The binder covered a surface of ribosome-binding factor A from Leuconostoc citreum that ran from the target's C-terminal helix, across exposed strands and their neighboring loops, to a helix nearer the N-terminus. Hydrophobic side chains lay at both ends, with small polar side chains and accessible backbone between them.

Target sequence: MANPQRAGRLAQEVQRDVTDLLLKRINDPRVQDVTVTSVELSGDLQIATIYYSILSDLASDGQKAQAGLEAASGLIRKELGARLTVYKTPELKFVRDQSVQYGNHIEDLIRKLHADN

Starting sequence of the 66-residue helical minibinder: DARLRRLMRLYNRLASVMEEGGMFEVAEHPEDDDDPERIALGREGVRALRVMKLHMENMRARRALQ

The binder's first two helices lay mainly against the target's C-terminal helix, around I106, L109, I110 and L113. Its third helix ran from there over target T35, T37 and S53 to L23 and K24. All structures and outcomes here came from computation, and no affinity was measured. Each mutant was compared with its parent sequence, the best design up to that point.

## Mutant 1: L41F, E44R, R47E

The predicted effect of L41F, E44R and E47's replacement of arginine (R47E) on binding was positive. Along the third helix, position 41 exchanged target K112 for I106 while keeping L109. Position 44 gave up target L109 and a hydrogen bond to H105 to rest against Y102. E47 landed near the like charge of target D97. Better hydrophobic packing may have outweighed that repulsion, though no single change could be credited. All three were carried forward.

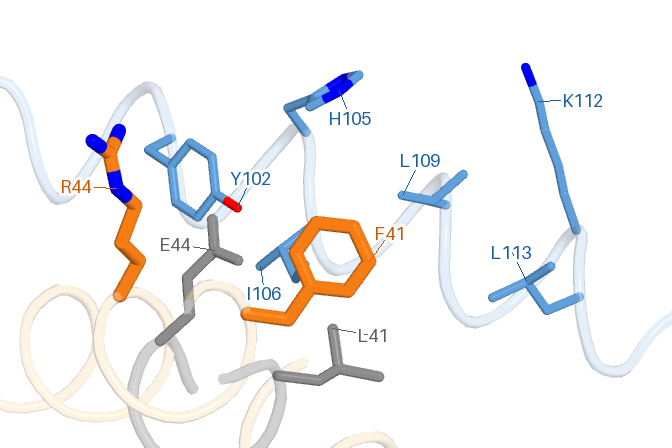
L41F and E44R, with old side chains in gray, new ones in orange, and target residues including Y102, H105, I106 and L109 in blue. Each close-up shows one of several predicted models, with close polar atoms joined by dashes; a bond that most other predictions lack is treated as absent in the text.

## Mutant 2: L14F

For L14F against this target, the prediction was essentially no effect. In the parent sequence, this first-helix leucine lay against target G103 and E107. Phenylalanine met I106 instead, while binder F41 lost target L109, suggesting an even trade of packing. The change was not kept.

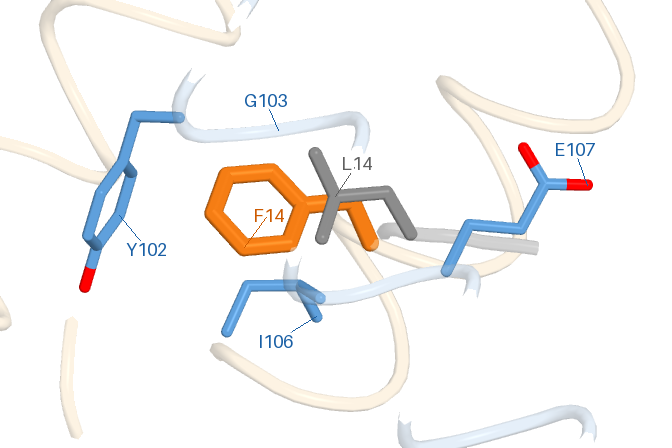
L14F beside target Y102, G103, I106 and E107.

## Mutant 3: R50Y

The verdict on the R50Y mutant was a predicted impairment in binding. Arginine had reached from the third helix to hydrogen-bond with the backbone of target T37, whereas tyrosine only grazed T37 and Q15. The rigid ring probably could not match arginine's reach to the strand. R50 stayed.

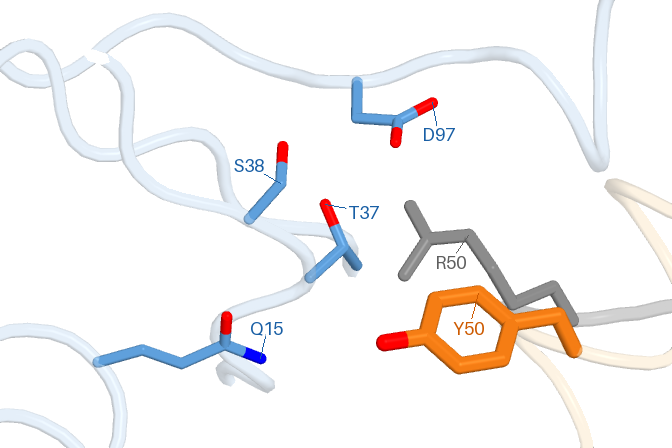
R50Y near target Q15, T37, S38 and D97.

## Mutant 4: H55F

In the presence of H55F, modelled binding appeared greatly diminished. This third-helix histidine nestled against target T35, S53, I54 and L55, and hydrogen-bonded to T35 and S53. Phenylalanine kept the packing and added Y102, but had no ring nitrogens to offer those hydroxyls. Binder V51 also lost target V100. The missing hydrogen bonds were the likeliest cause, and H55 was retained.

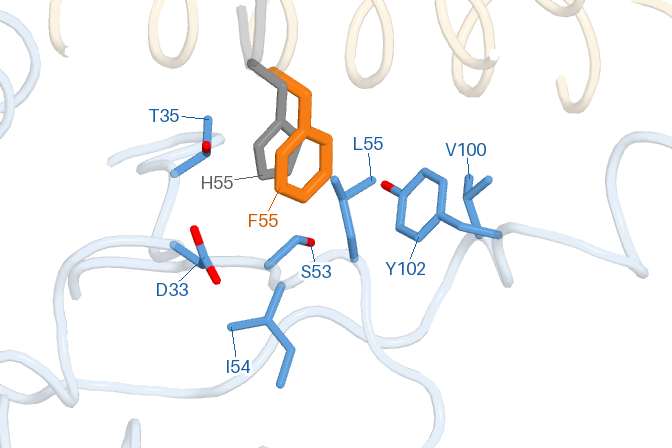
H55F among target T35, S53, I54, L55 and Y102.

## Mutant 5: V51Y

If the binder underwent V51Y, its complex was expected to form far less readily. Valine, a turn from binder H55, fitted against target T37, S99 and V100. Tyrosine traded S99 for packing and a hydrogen bond with D97, while the distant binder V17 lost target I110. The larger side chain may have disturbed the binder's seating, so valine remained.

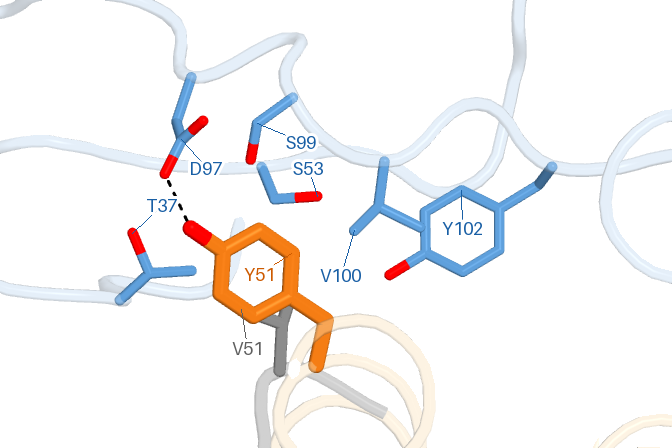
V51Y with target T37, D97, S99 and V100.

## Mutant 6: L54N, N58L, R62H

Together, L54N, N58L and R62H were predicted to make the binder bind much worse. On the third helix, L54 had covered target T37, N58 had hydrogen-bonded to T35 and the V34 backbone, and R62 had lain against L23 while bonding to the side chain and backbone of Q32. The mutant could not be placed reliably on the target, leaving its contacts unknown and the loss unassigned. None of the changes was kept.

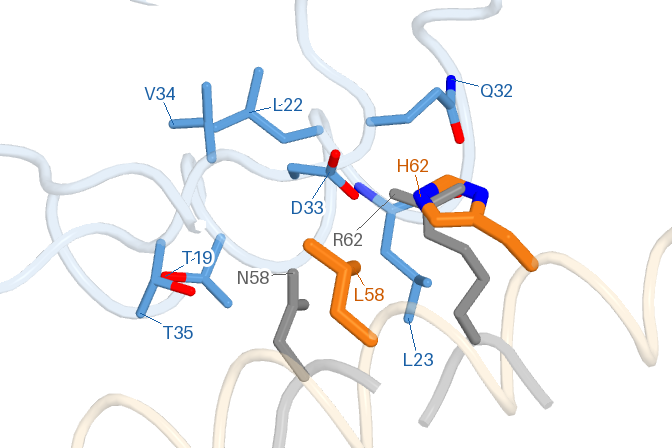
R62H and N58L with target L23, Q32, V34 and T35.

## Mutant 7: L10R

The effect of L10R on computed binding was positive. Leucine in the first helix had only brushed target N104, but the longer, polar arginine formed a hydrogen bond to it. Binder M23, in the second helix, also gained packing against target I110. A donor able to reach the amide apparently suited this site. R10 joined the parent sequence.

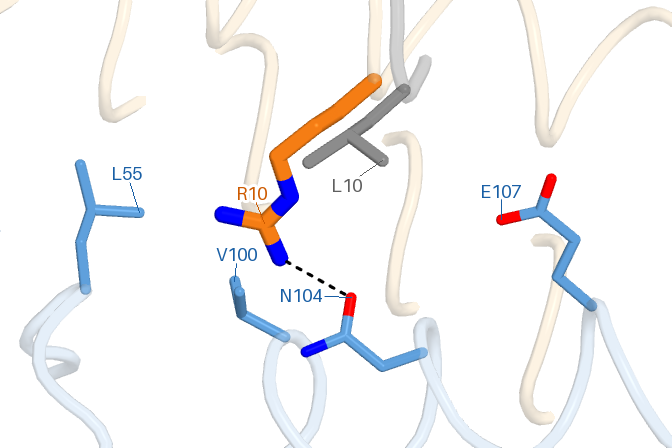
L10R near target L55, V100, N104 and E107.

## Mutant 8: E20N, H55L, R62N

For E20N, H55L and R62N, the prediction was strongly unfavorable. Binder position 20 lost only a marginal contact with target H114. Leucine at 55 kept some packing but could not hydrogen-bond to target T35 or S53, and the shorter N62 touched target L23 without reaching Q32. Those polar losses probably dominated, and the parent sequence stood.

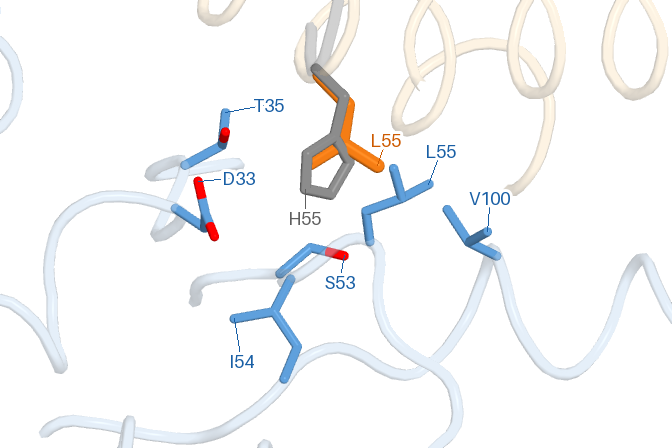
H55L among target T35, S53, I54 and L55.

## Mutant 9: F41L, E47R, A48I

The mutant carrying F41L, E47R and A48I was predicted to be an equivalent binder. L41 contacted target I106 and I110 as well as L109, R47 turned the repulsion with target D97 into a salt bridge, and I48 settled against target S99, G103 and I106 where alanine had made little contact. These apparent gains did not explain the flat result, and the changes were dropped.

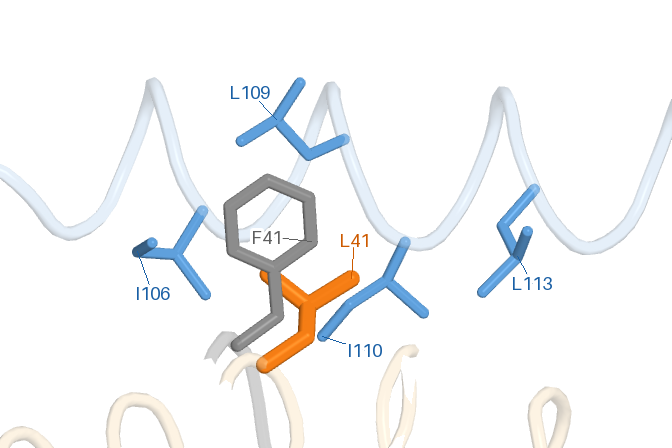
F41L beside target I106, L109, I110 and L113.

## Mutant 10: N58R

With N58R present, predicted binding appeared unaffected. Arginine kept the hydrogen bond to the target's V34 backbone, exchanged the one to T35 for the Q32 backbone, and lay against L23, V34 and T35. Nearby, binder R62 lost its bond to the side chain of target Q32 but gained a salt bridge with D33. One polar network seemed to substitute for another, and N58 stayed.

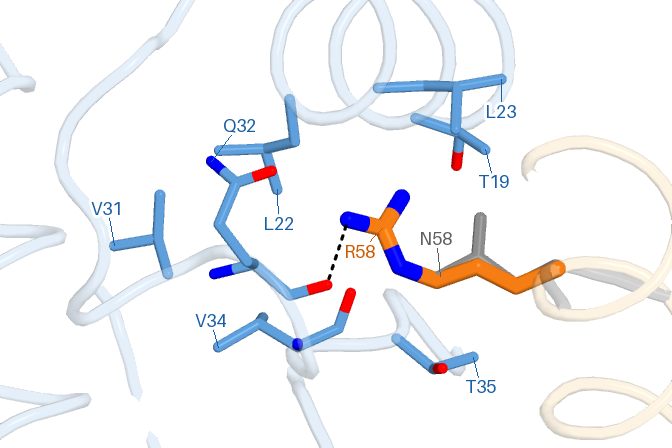
N58R near target L23, Q32, V34 and T35.

## Mutant 11: R10L, R13E, R44E

If the binder took on R10L, R13E and R44E, the complex was expected to form less readily. Position 10 lost its hydrogen bond to target N104, and position 13 its salt bridge with target E107. The binder shifted, bringing L10 onto target I106 and E13 onto I110, and moving position 44 from I106 to L109. Removing arginines beside an acidic residue plausibly contributed. The parent sequence was kept.

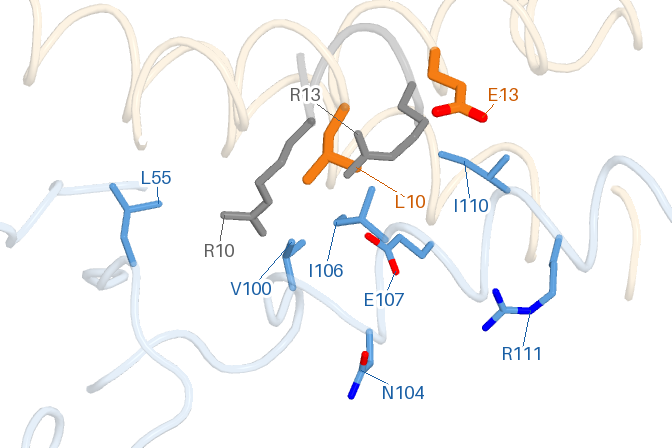
R10L and R13E with target N104, I106, E107 and I110.

## Mutant 12: R38H, A48S, L54F

R38H, A48S and L54F together made the binder bind worse in the prediction. At position 38, early in the third helix, histidine lost arginine's contact with target L113. S48 gained a hydrogen bond to the target's S99 backbone, and F54 covered target T37 as leucine had. Either the lost contact or the bulkier ring might have been responsible, but neither was isolated. Nothing was carried forward.

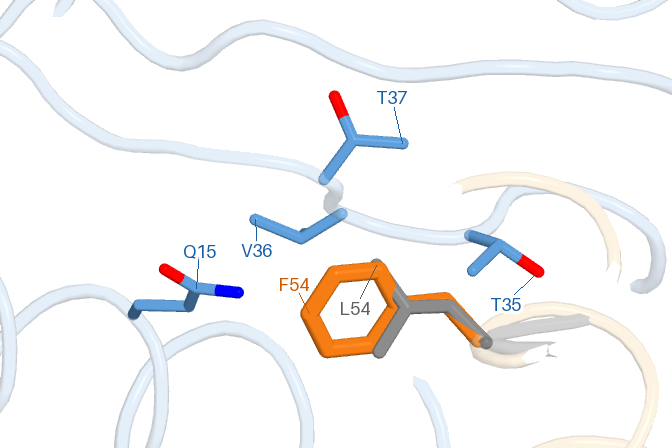
L54F near target Q15, T35, V36 and T37.

## Mutant 13: A48I

The effect of A48I alone on predicted binding was neutral. Alanine had scarcely reached target S99 and G103, whereas isoleucine packed against these, Y102 and I106. Binder R10 and R13 also gained hydrogen bonds to the target's V100 backbone and N104, respectively. The site seemed to have room for bulk, though the contacts did not reveal why it brought no benefit. A48 remained.

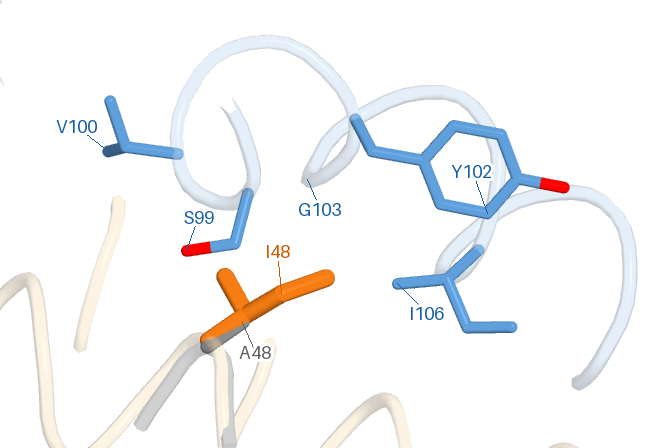
A48I among target S99, V100, Y102, G103 and I106.

## Mutant 14: R10Q, H55Q, A61L

Against this target, R10Q, H55Q and A61L were computed to be highly unfavorable. Q10 lost the bond to target N104, while L61 firmed up a faint contact with target L23. Q55 hydrogen-bonded to target S53 and the I54 backbone, but no longer to T35. Polarity alone may not have replaced the histidine ring, although the loss at position 10 clouded that inference. The mutant was set aside.

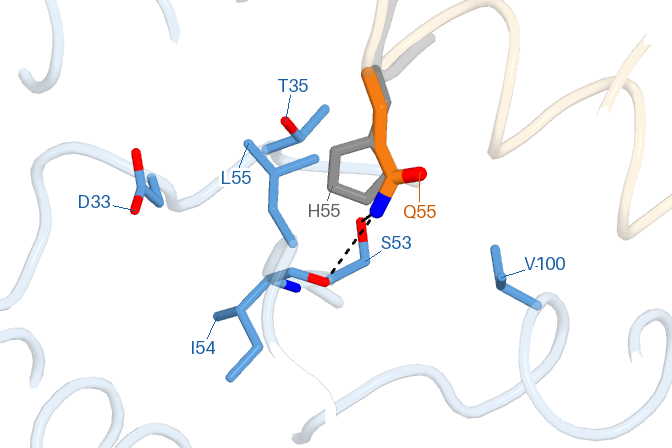
H55Q among target T35, S53, I54 and L55.

## Mutant 15: F41L

For F41L alone, the computed verdict was an equivalent binder. Restoring the starting leucine moved this position's contact from target L109 to I106. Either hydrophobic side chain seemed adequate, which argued against phenylalanine alone explaining the gain in mutant 1. F41 stayed in the parent sequence.

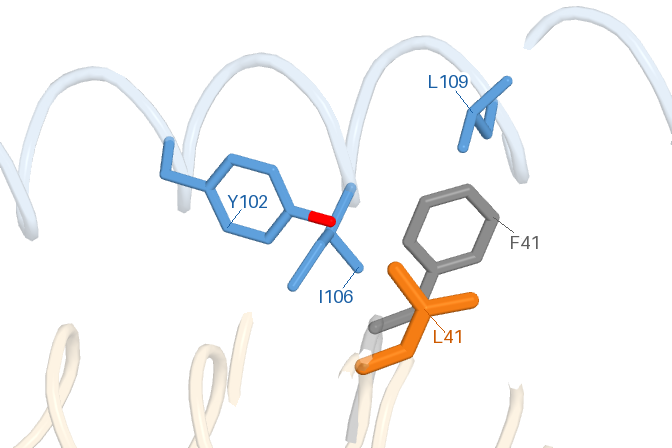
F41L beside target Y102, I106 and L109.

## Mutant 16: L7V, R13W, M59R

In the presence of L7V, R13W and M59R, modelled binding appeared diminished. V7 still touched target L55, and W13 lay against target E107 but lost the salt bridge. R59, replacing a methionine that hardly met the target, paired with D33. Binder M23 and F41 also lost their packing on the target's C-terminal helix. The new charge pair apparently did not repay these losses, and the changes were discarded.

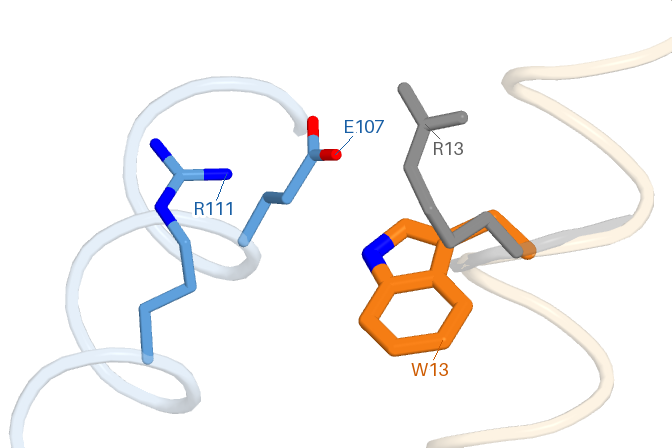
R13W near target E107 and R111.

## Mutant 17: E47F

With E47F, the complex was predicted to form less readily. Phenylalanine kept the contact with target S99 and removed the like charge near D97, but binder R50 lost its hydrogen bond to the target's T37 backbone. Since arginine at 47 had been tolerated in mutant 9, the ring's effect on R50 seemed a likelier cause than a need for negative charge. E47 was retained.

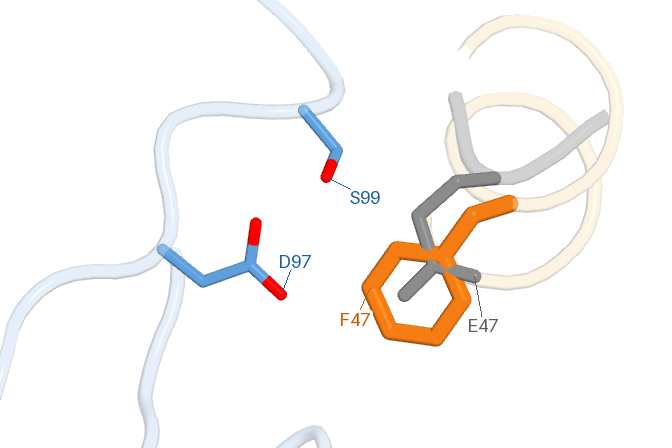
E47F beside target D97 and S99.

## Mutant 18: V51Y, R62L, L65W

V51Y, R62L and L65W were predicted to make the binder bind far worse. They replaced the valine between target T37 and V100, the arginine bonded to target Q32, and the leucine resting on target L23 and K24. No dependable arrangement of the complex emerged. V51Y had been very damaging alone and might have sufficed here. The parent sequence was unchanged.

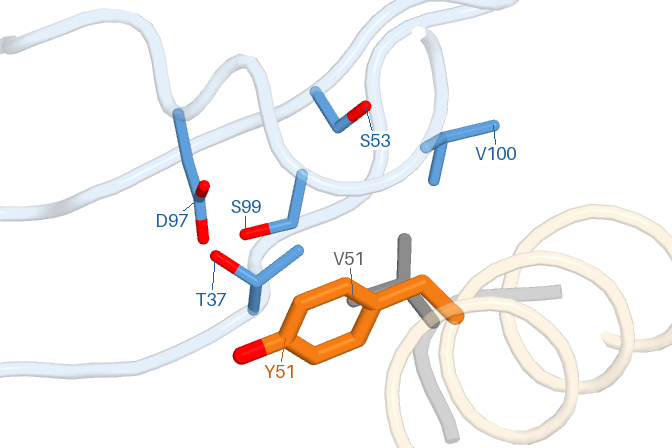
V51Y with target T37, S53, D97, S99 and V100.

## Mutant 19: L14M, E47R, L54H

The predicted effect of L14M, E47R and L54H on binding was strongly negative. Position 14 moved from target E107 to G103 and I106, and R47 formed a salt bridge with target D97. H54, however, only skimmed target T35 and T37, while binder R50 lost the T37 backbone and binder M23 lost target I110. A loosened hold around T37 was a plausible cause, and the changes were not adopted.

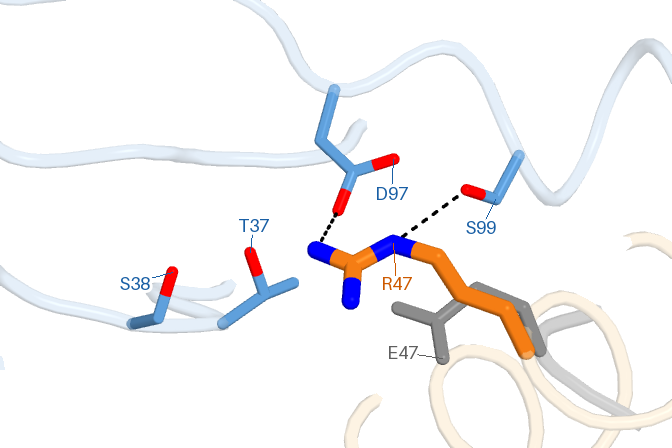
E47R near target T37, S38, D97 and S99.

## The resulting design and the target's preferences

The best design was mutant 7, which carried L10R, L41F, E44R and R47E. It was predicted to bind far better than the starting sequence, and its interface was modelled with confidence.

Final sequence: DARLRRLMRRYNRLASVMEEGGMFEVAEHPEDDDDPERIAFGRRGVEALRVMKLHMENMRARRALQ

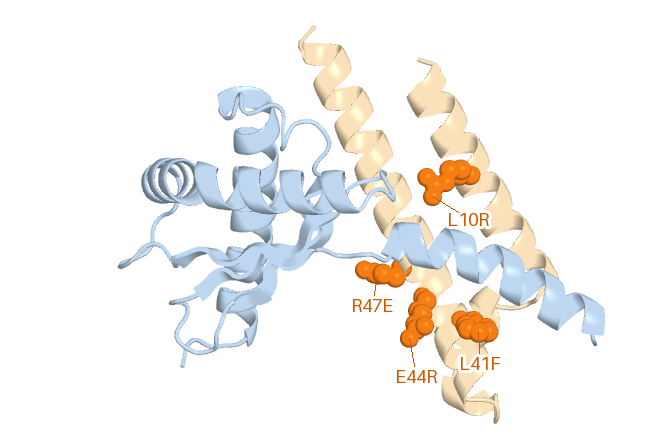
The whole final complex, with the target in pale blue, the binder in pale orange, and side chains that differ from the start as orange spheres.

The predictions favored a third helix fitted closely to the target's strands. The clearest preferences were for histidine at binder position 55, hydrogen-bonding to target T35 and S53, a compact valine at 51, and arginine at 50 reaching the target's T37 backbone. Binder L54 and R62 also looked worth keeping, although they were only changed alongside other residues. Position 58 accepted asparagine or arginine, both able to bond with the target's backbone.

Along the target's C-terminal helix, the predictions favored arginine at binder position 10 facing N104 and, less certainly, arginine at 13 facing E107. Binder F41, R44 and E47 helped as a group, with leucine serving about as well at 41. The predictions argued against tyrosine at 50 or 51 and phenylalanine at 47 or 55, and gave no reward for extra bulk at 14 or 48. Above all, they favored preserving the hydrogen bonds to the target's strands over trading them for more hydrophobic contact.